# Fitting a minibinder to a bacterial RelE/StbE toxin

How can a small helical protein cover exposed hydrophobic side chains on a set of strands while accommodating the charged and polar groups around them? That is the problem posed by this site on a bacterial type II toxin-antitoxin mRNA interferase toxin of the RelE/StbE family.

Target sequence: MILSGTLSAVIKYKIFLSRSSEKALKKIPKHDLRRVLAKLESLKIDPFPDGCKKLEGEAHAFRVRVGVYRIIYDVIGTNLIIFVLKIAHRKEVYR

Starting binder, 92 residues: ESFADHMSPEERRRILAAGREFLARAARPLSPEQRRALRGFSGDPGRMARHTIAGNEESDVEMHRLIRRLSPRLDPAAMDVVLSFYEFIKSQ

This is the structural model for those sequences.
């Protein structure tokens, strides 16, 4: 069987940042920024890592935490896109 | 930040014209069917560019809604052209 899908066994998503997410990244201290960027890179291979949570009220939004920050994103699987909606400082303390 | 939001009408027209050229070139490798799908999405490419130029939270929401509405109609290559257009406009 010859299907184009068999040649893409390793799936890698593209990260697409909202304008607000781009602006937020510029405000993050360098040491935290490195960790946030590393998490974004890892999402390209595994968009649903352990610890991600689906957000209520938004059918397609998920959240992961990186230190004191959270990344809110949508996985658009049909197009292999991770649309980063927001990157924000966490306000809740459950740790 | 606020200075970046005050774009002259001439500068806006220049960016939109450049965006149209970019979109035409980026779409060239696509099949005729894929190109038809791009022409068929309800958004004026200029509208997508205007949202990008505005760059506020409301326009982020509108862009996300547009991409979600287009998602079932475009294959990955065609959607990549749409997102590349968005990234091109952001770089202007």
């Amino acid at each position: 069987m010859i299907l184009s899908g068999t040649l893409s066994a390793v799936i890698k998503y593209k990260i697409f940042l909202s304008r607000s997410s781009e602006k937020a990244l510029k405000k993050i201290p360098k040491h935290d920024l490195r960790r946030v960027l590393a998490k974004l890179e890892s999402l390209k291979i595994d968009p649903f890592p352990d610890g991600c949570k689906k957000l209520e009220g938004e059918a397609h939004a998920f959240r992961v935490r990186v230190g004191v920050y959270r990344i809110i994103y949508d996985v658009i699987g049909t197009n292999l896109i991770i649309f980063v909606l927001k990157i924000a400082h966490r306000k809740e303390v459950y740790r | 930040e606020s200075f970046a939001d005050h774009m002259s009408p001439e500068e806006r027209r220049r960016i939109l014209a450049a965006g149209r050229e970019f979109l035409a070139r980026a779409a060239r490798p696509l099949s005729p069917e894929q190109r038809r799908a791009l022409r068929g999405f309800s958004g004026d490419p200029g509208r997508m560019a205007r949202h990008t130029i505005a760059g506020n939270e409301e326009s982020d929401v509108e862009m996300h809604r547009l991409i979600r509405r287009l998602s079932p109609r475009l294959d990955p290559a065609a959607m990549d052209v749409v997102l590349s257009f968005y990234e091109f406009i952001k770089s202007q």

All structures and binding outcomes here are computed, not measured. Mutations always refer to the binder, and each trial is compared with the parent sequence, the best design up to that point.

## Trial 1: T52V/H64Q/P76S

Q: Is the interaction with the target likely to be reinforced by T52V/H64Q/P76S?

A: Yes, it is predicted to be reinforced. Like the histidine it replaces in helix 4, Gln64 hydrogen-bonds to target Asp74 and rests against target Phe83 and Leu85, but it also bonds to the backbone of target Ala59. T52V loses a backbone hydrogen bond to target Arg19, and P76S a faint contact with target Asn79. Elsewhere, binder Ile67 gains contact with target Ile76, and binder Tyr86 with target Leu17 and Phe83.

Glutamine's flexible amide plausibly suits this partly polar patch, although its effect is not isolated. All three mutations carry forward.

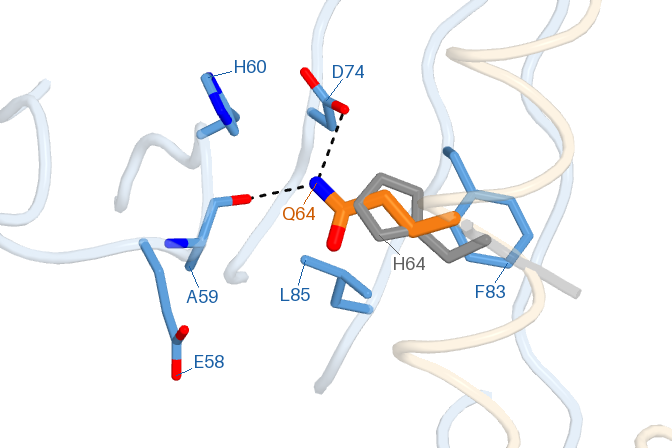
H64Q near target Ala59, Asp74, Phe83 and Leu85, with the old side chain grey, the new one orange and target residues blue. Each close-up shows one of several predicted models, with close polar atoms joined by dashes; the text follows the consensus of the predictions, so the two can differ.

## Trial 2: D60E/Q64S/L74I

Q: Which bin suits D60E/Q64S/L74I: stronger binder, weaker binder, or no change?

A: Much weaker binder, by prediction. In helix 4, the longer Glu60 loses aspartate's hydrogen bonds to target Ser20, while the shorter Ser64 still bonds to target Asp74 but misses Ala59 and Leu85. L74I removes a loop backbone bond to target Asn79. Side-chain reach may matter as much as polarity.

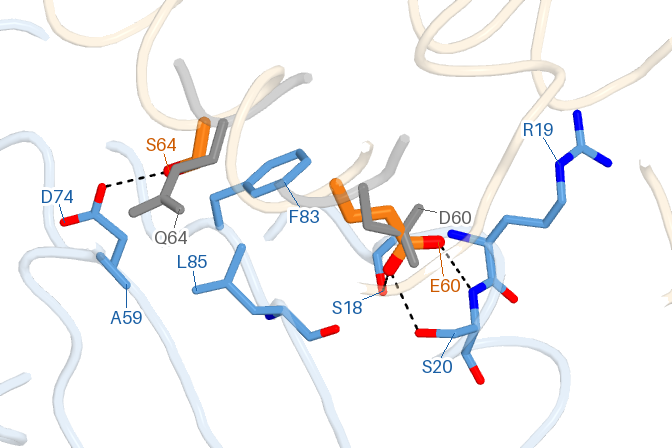
D60E/Q64S near target Ser18, Arg19, Ser20, Asp74 and Phe83.

## Trial 3: V52W/G55Q/M79V

Q: Does V52W/G55Q/M79V favour or disfavour binding?

A: It strongly disfavours predicted binding, and no reliable bound arrangement emerges. The parent's Met79, in helix 5, lies against target Asn79 and Ile81, while binder Val52 and Gly55 graze target Arg19. Lost reach at 79 or added bulk at the other positions could be responsible.

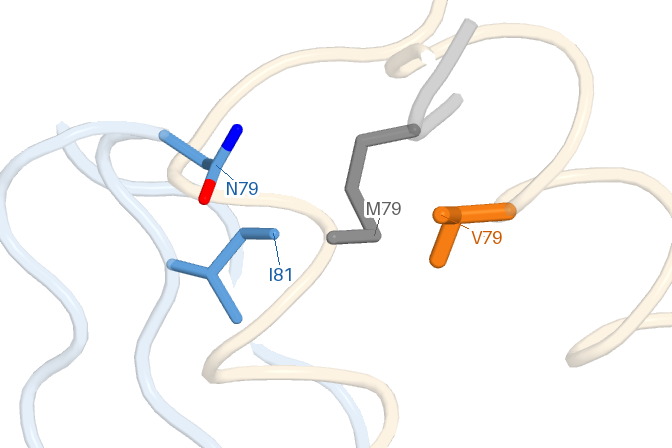
M79V laid onto the parent's pose, beside target Asn79 and Ile81.

## Trial 4: D60H/S76H/L83W

Q: In what direction, if any, would D60H/S76H/L83W move binding?

A: Downward, in the model. Binder His60 keeps a hydrogen bond to target Ser20 but loses aspartate's bonds to the target backbone, and His76 only brushes target Asn79. Binder Trp83 adds target Phe83 to leucine's partners, Phe16 and Ile81, yet binder Ile67 and Met79 lose hydrophobic contacts. The large indole may crowd its neighbours.

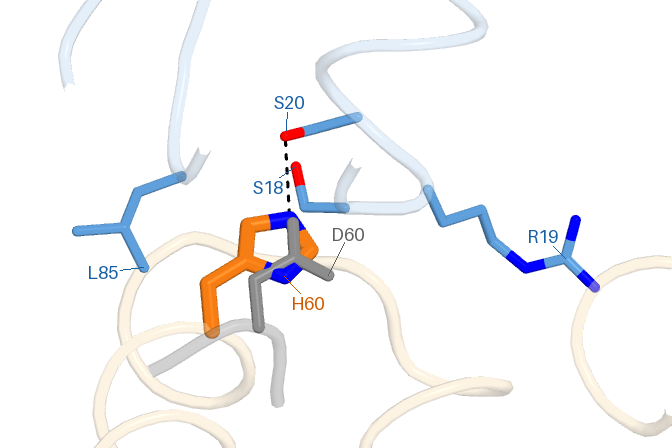
D60H beside target Ser18, Arg19 and Ser20.

## Trial 5: E10R/Q64A/S71A

Q: Does E10R/Q64A/S71A weaken or strengthen the binder's grip?

A: It weakens the predicted grip. Of glutamine's partners, Ala64 retains only target Phe83, and Ala71 cannot make serine's hydrogen bonds to target Thr78 and Asn79. Binder position 10 stays outside the interface, so stripping polar groups from helix 4 is the likelier cause.

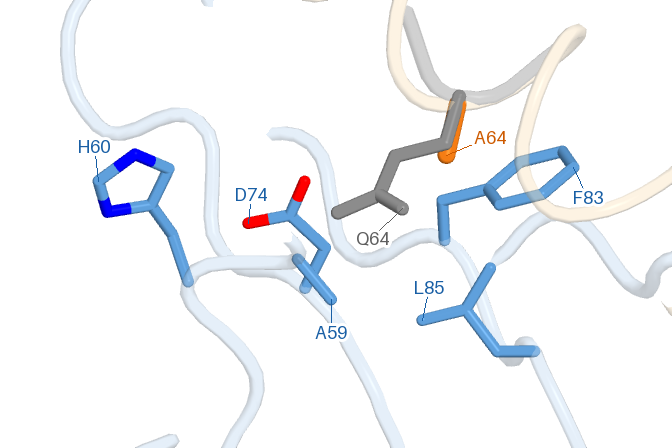
Q64A near target Ala59, Asp74, Phe83 and Leu85.

## Trial 6: P72D/F85L

Q: How does binding shift, if at all, with P72D/F85L?

A: Predicted binding shifts upward. Neither position has a persistent target contact before or after. Binder Arg68 gains a hydrogen bond to the backbone of target Val75, while binder Leu74 loses its bond to target Asn79. These contacts do not explain the improvement. Both mutations carry forward.

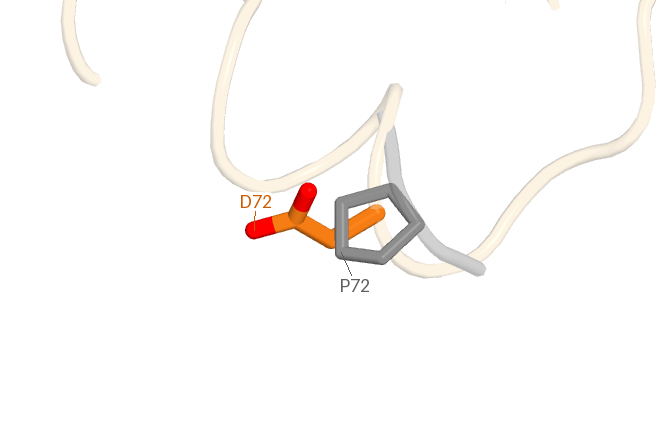
P72D, with no target residue close enough to draw.

## Trial 7: F41L/M63I/L70M

Q: Is F41L/M63I/L70M likely to reinforce the interaction?

A: Yes, reinforcement is predicted. Binder Ile63 sits against target Phe83, as methionine does, and binder positions 41 and 70 remain outside the interface. Elsewhere, binder Tyr86 and Lys90 gain packing against target Phe16 and Arg19 respectively, while some contact with target Lys86 and Ser18 is lost. The helices may settle differently, but no single mutation can be credited. All three join the parent sequence.

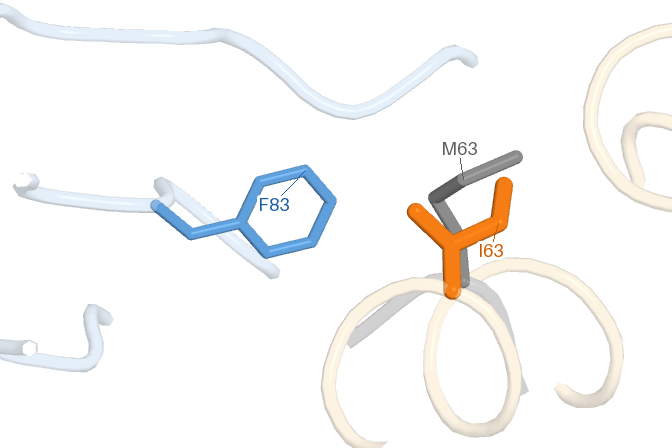
M63I beside target Phe83.

## Trial 8: R68K/D72N/D75I

Q: Does R68K/D72N/D75I sort as stronger binder, weaker binder, or no change?

A: Much weaker binder, according to the model, which cannot place it reliably. The parent's Arg68, in helix 4, forms a salt bridge with target Asp74, bonds to the backbone of target Val75 and lies against target His60 and Ile76. Lysine keeps the charge but lacks the broad guanidinium group, which may be needed to span these partners. Binder Asp72 and Asp75 only skim the target, though losing their charges could also matter.

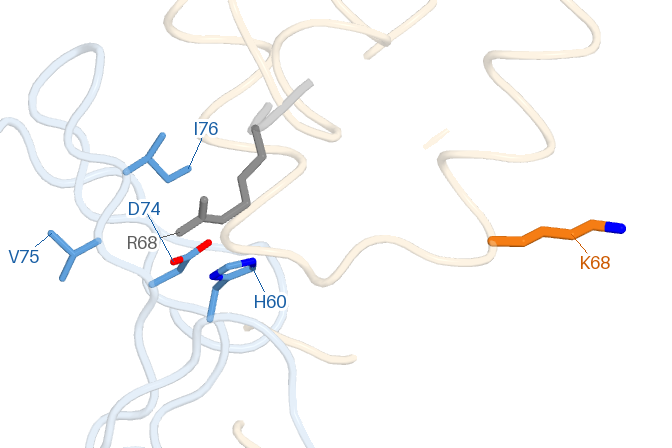
R68K laid onto the parent's pose, near target His60, Asp74, Val75 and Ile76.

## Trial 9: E21R/P45L/N56D

Q: Is binding favoured or disfavoured by E21R/P45L/N56D?

A: Neither; predicted binding is about the same. These positions, in helix 1, helix 3 and a loop, make no lasting target contact in either form, which probably explains their tolerance. The parent sequence is retained.

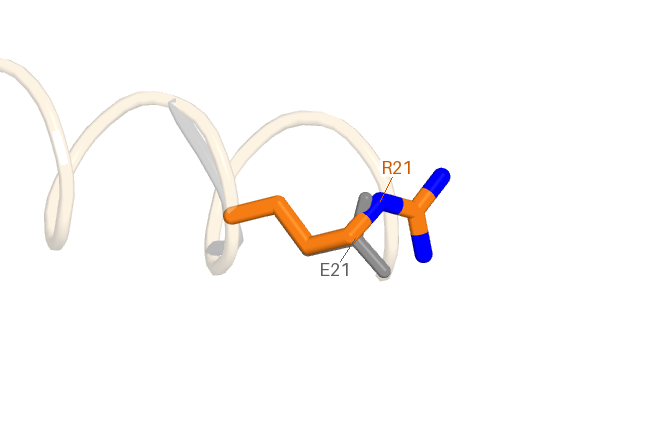
E21R, with no target residue near enough to show.

## Trial 10: E1N/Q64F/Y86H

Q: Which way, if any, would E1N/Q64F/Y86H move binding?

A: Sharply downward, by prediction. Binder Phe64 still meets target Asp74 and Phe83 but cannot supply glutamine's hydrogen bonds. In helix 5, Tyr86 lies against target Phe16 and Phe83 and bonds to the backbone of target Leu17, whereas His86 merely grazes them. E1N loses a faint contact with target Lys23, and hydrogen bonds to target Asn79 also disappear. Lost polar anchoring is a plausible cause.

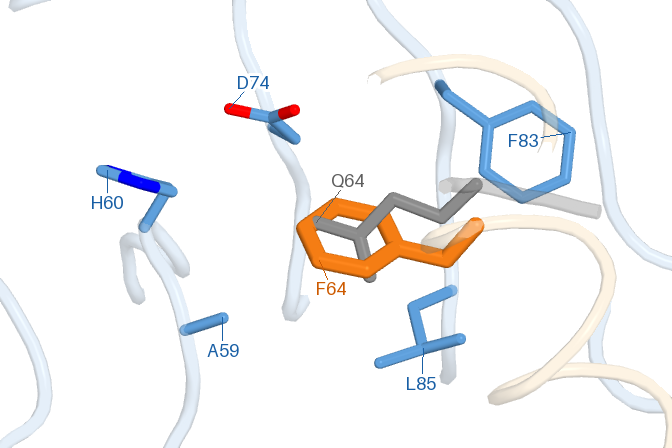
Q64F near target His60, Asp74, Phe83 and Leu85.

## Trial 11: E21R/S76P

Q: Would E21R/S76P weaken or strengthen the grip?

A: Neither; the modelled grip is essentially unchanged. Binder position 21 stays out of contact. Pro76 only brushes target Asn79, losing serine's backbone hydrogen bond, which therefore seems dispensable. This also suggests that P76S contributes little in trial 1. Neither mutation is kept.

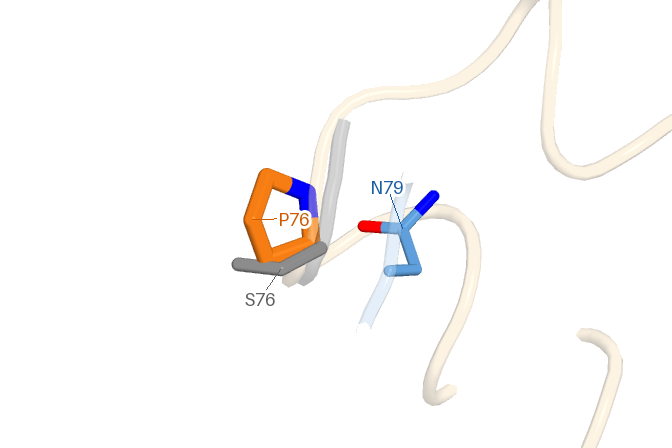
S76P beside target Asn79.

## Trial 12: E1P/D60N/M79Q

Q: How, if at all, does E1P/D60N/M79Q shift binding?

A: Predicted binding shifts far downward, leaving no dependable pose. D60N removes a charge that probably helps aspartate accept hydrogen bonds from target Ser20 and its backbone. M79Q puts a polar amide where methionine covers target Ile81. Either could be costly, whereas binder Glu1 has only a glancing contact with target Lys23 to lose.

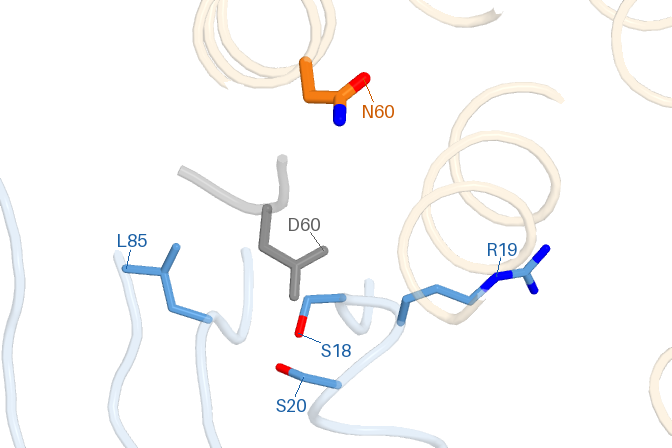
D60N laid onto the parent's pose, near target Ser18, Arg19 and Ser20.

## Trial 13: E57N/R68I/Y86T

Q: Is the interaction likely to be reinforced by E57N/R68I/Y86T?

A: No, it is predicted to be severely undermined, and the binder's placement is uncertain. The mutations remove the charges that pair binder Glu57 with target Lys86 and binder Arg68 with target Asp74, along with the ring that meets target Phe16 and Phe83. The shorter, neutral replacements presumably cannot fill these roles.

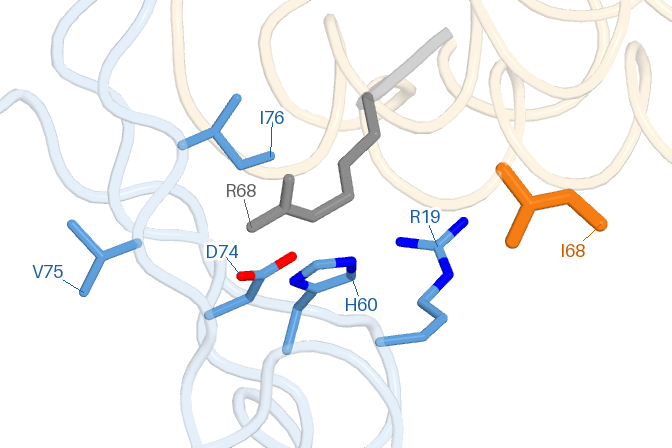
R68I laid onto the parent's pose, near target His60, Asp74, Val75 and Ile76.

## Trial 14: G55D/Q64A/S71A

Q: Where does G55D/Q64A/S71A belong: stronger binder, weaker binder, or no change?

A: Much weaker binder, as computed, with no trustworthy pose. The alanines remove side chains that bond to target His60, Asp74, Thr78 and Asn79. The drop exceeds that in trial 5, perhaps because the binder loop near target Arg19 and Lys23 needs glycine's flexibility, although the parent sequences also differ.

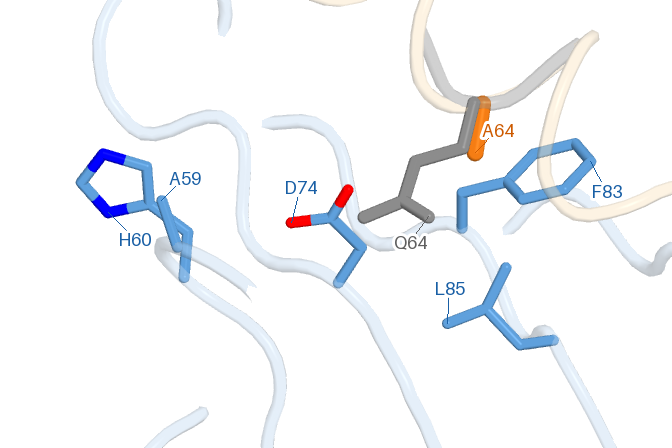
Q64A near target His60, Asp74, Phe83 and Leu85.

## Trial 15: D80Q/K90W

Q: Would D80Q/K90W favour or disfavour binding?

A: It heavily disfavours modelled binding, and no convincing complex emerges. In the parent's helix 5, Asp80 forms a salt bridge with target Lys14, and Lys90 with target Glu22. That lysine also bonds to the backbone of target Leu17. Neutralising both positions probably loosens the helix, though their shares cannot be separated.

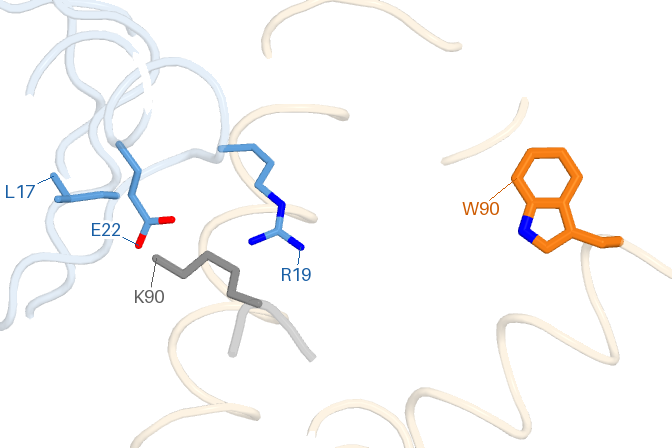
K90W laid onto the parent's pose, beside target Leu17, Arg19 and Glu22.

## Trial 16: V52Q/S76L/K90N

Q: In what direction, if any, does V52Q/S76L/K90N move binding?

A: Steeply downward in the prediction, with the pose unresolved. The parent's Val52 only skims target Arg19, and its Ser76 bond to target Asn79 looks dispensable from trial 11. Suspicion falls on Asn90, uncharged and probably too short to link target Leu17 and Glu22, but the other new side chains could also interfere.

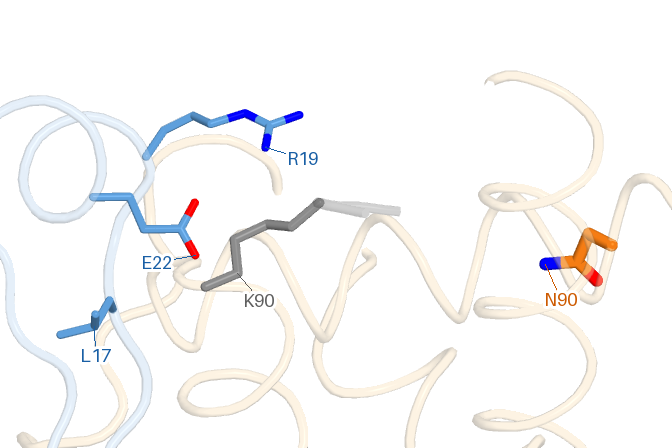
K90N laid onto the parent's pose, beside target Leu17, Arg19 and Glu22.

## Trial 17: S2F/R68M/Y86F

Q: Is the grip weakened or strengthened by S2F/R68M/Y86F?

A: It is predicted to be greatly weakened, with no secure placement. Methionine cannot reproduce arginine's bonds to target Asp74 and Val75, and Y86F removes the hydroxyl suited to the backbone of target Leu17. Hydrophobic bulk alone appears insufficient, though S2F, near target Lys23, may contribute.

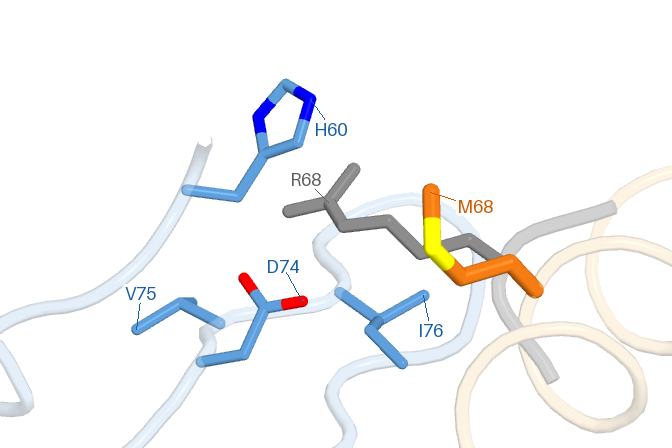
R68M near target His60, Asp74, Val75 and Ile76.

## Trial 18: F3Y/G55W/Q64F

Q: What shift in binding, if any, comes with F3Y/G55W/Q64F?

A: A large downward shift is predicted. The binder moves, and Phe64 trades glutamine's hydrogen bonds for packing that extends to target Phe16, Leu17 and Ser18. Binder Asp60 loses a bond to target Ser20, and binder Ile63 leaves target Phe83. Neither Tyr3 nor Trp55 engages the target. The new packing apparently fails to repay these losses.

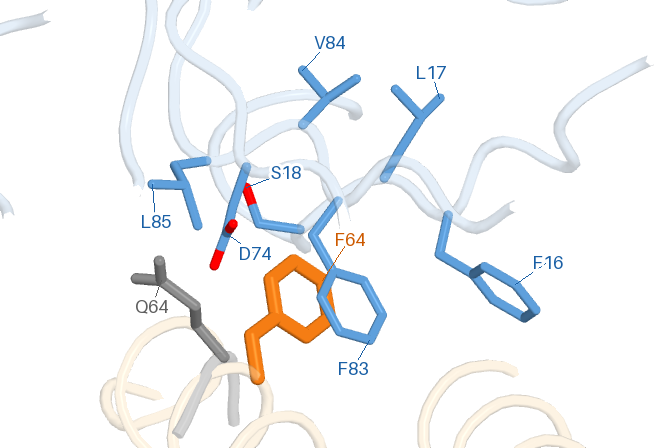
Q64F among target Phe16, Leu17, Ser18, Phe83 and Leu85.

## Trial 19: L83F/K90Y

Q: Is L83F/K90Y likely to reinforce the interaction?

A: No, it is expected to undermine it badly. Binder Tyr90 still lies against target Arg19 and Glu22 but loses lysine's salt bridge and hydrogen bonds. L83F preserves contact with target Phe16 and Ile81, yet binder Met79 loses target Ile81 and binder Tyr86 loses target Phe83. As in trial 4, a ring at binder position 83 may displace its neighbours.

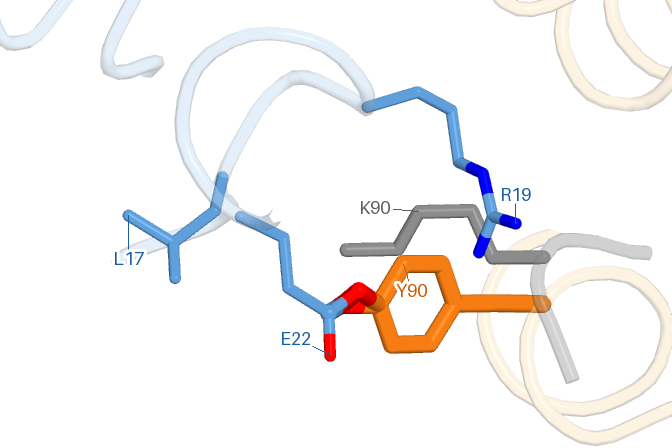
K90Y beside target Leu17, Arg19 and Glu22.

## What this target wants from a binder

The best design comes from trial 7. It carries F41L/T52V/M63I/H64Q/L70M/P72D/P76S/F85L and is predicted to bind far better than the starting design, with a confidently modelled interface.

Final sequence: ESFADHMSPEERRRILAAGREFLARAARPLSPEQRRALRGLSGDPGRMARHVIAGNEESDVEIQRLIRRMSDRLDSAAMDVVLSLYEFIKSQ

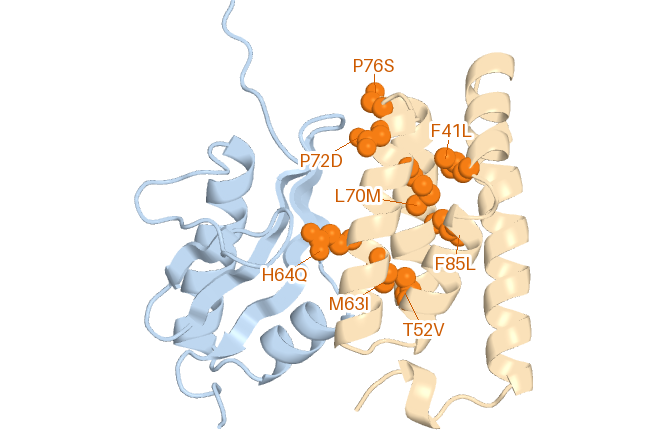
The final complex, with the target pale blue, the binder pale orange and side chains that differ from the start as orange spheres.

The predictions favour a hydrophobic centre built from binder helices 4 and 5, where Ile63, Ile67, Met79, Leu83 and Tyr86 cover target Phe16, Ile76, Ile81 and Phe83. Aliphatic side chains seem to suit the first four positions, while 86 calls for a ring with a hydroxyl.

Around that centre, they favour polar groups of matching reach and charge. On helix 4 these are Asp60 for target Ser20, Gln64 and Arg68 for target Asp74 and nearby backbone, and Ser71 for target Thr78 and Asn79. Binder Glu57, Asp80 and Lys90 pair with target Lys86, Lys14 and Glu22 respectively.

The predictions disfavour variants that put small or purely hydrophobic residues at binder position 64, enlarge Leu83 to an aromatic, or replace Gly55, Asp60, Arg68, Met79, Tyr86 or Lys90. Because the mutations come in groups, each preference is an inference, but together they argue against trading a well-placed hydrogen bond or salt bridge for extra bulk.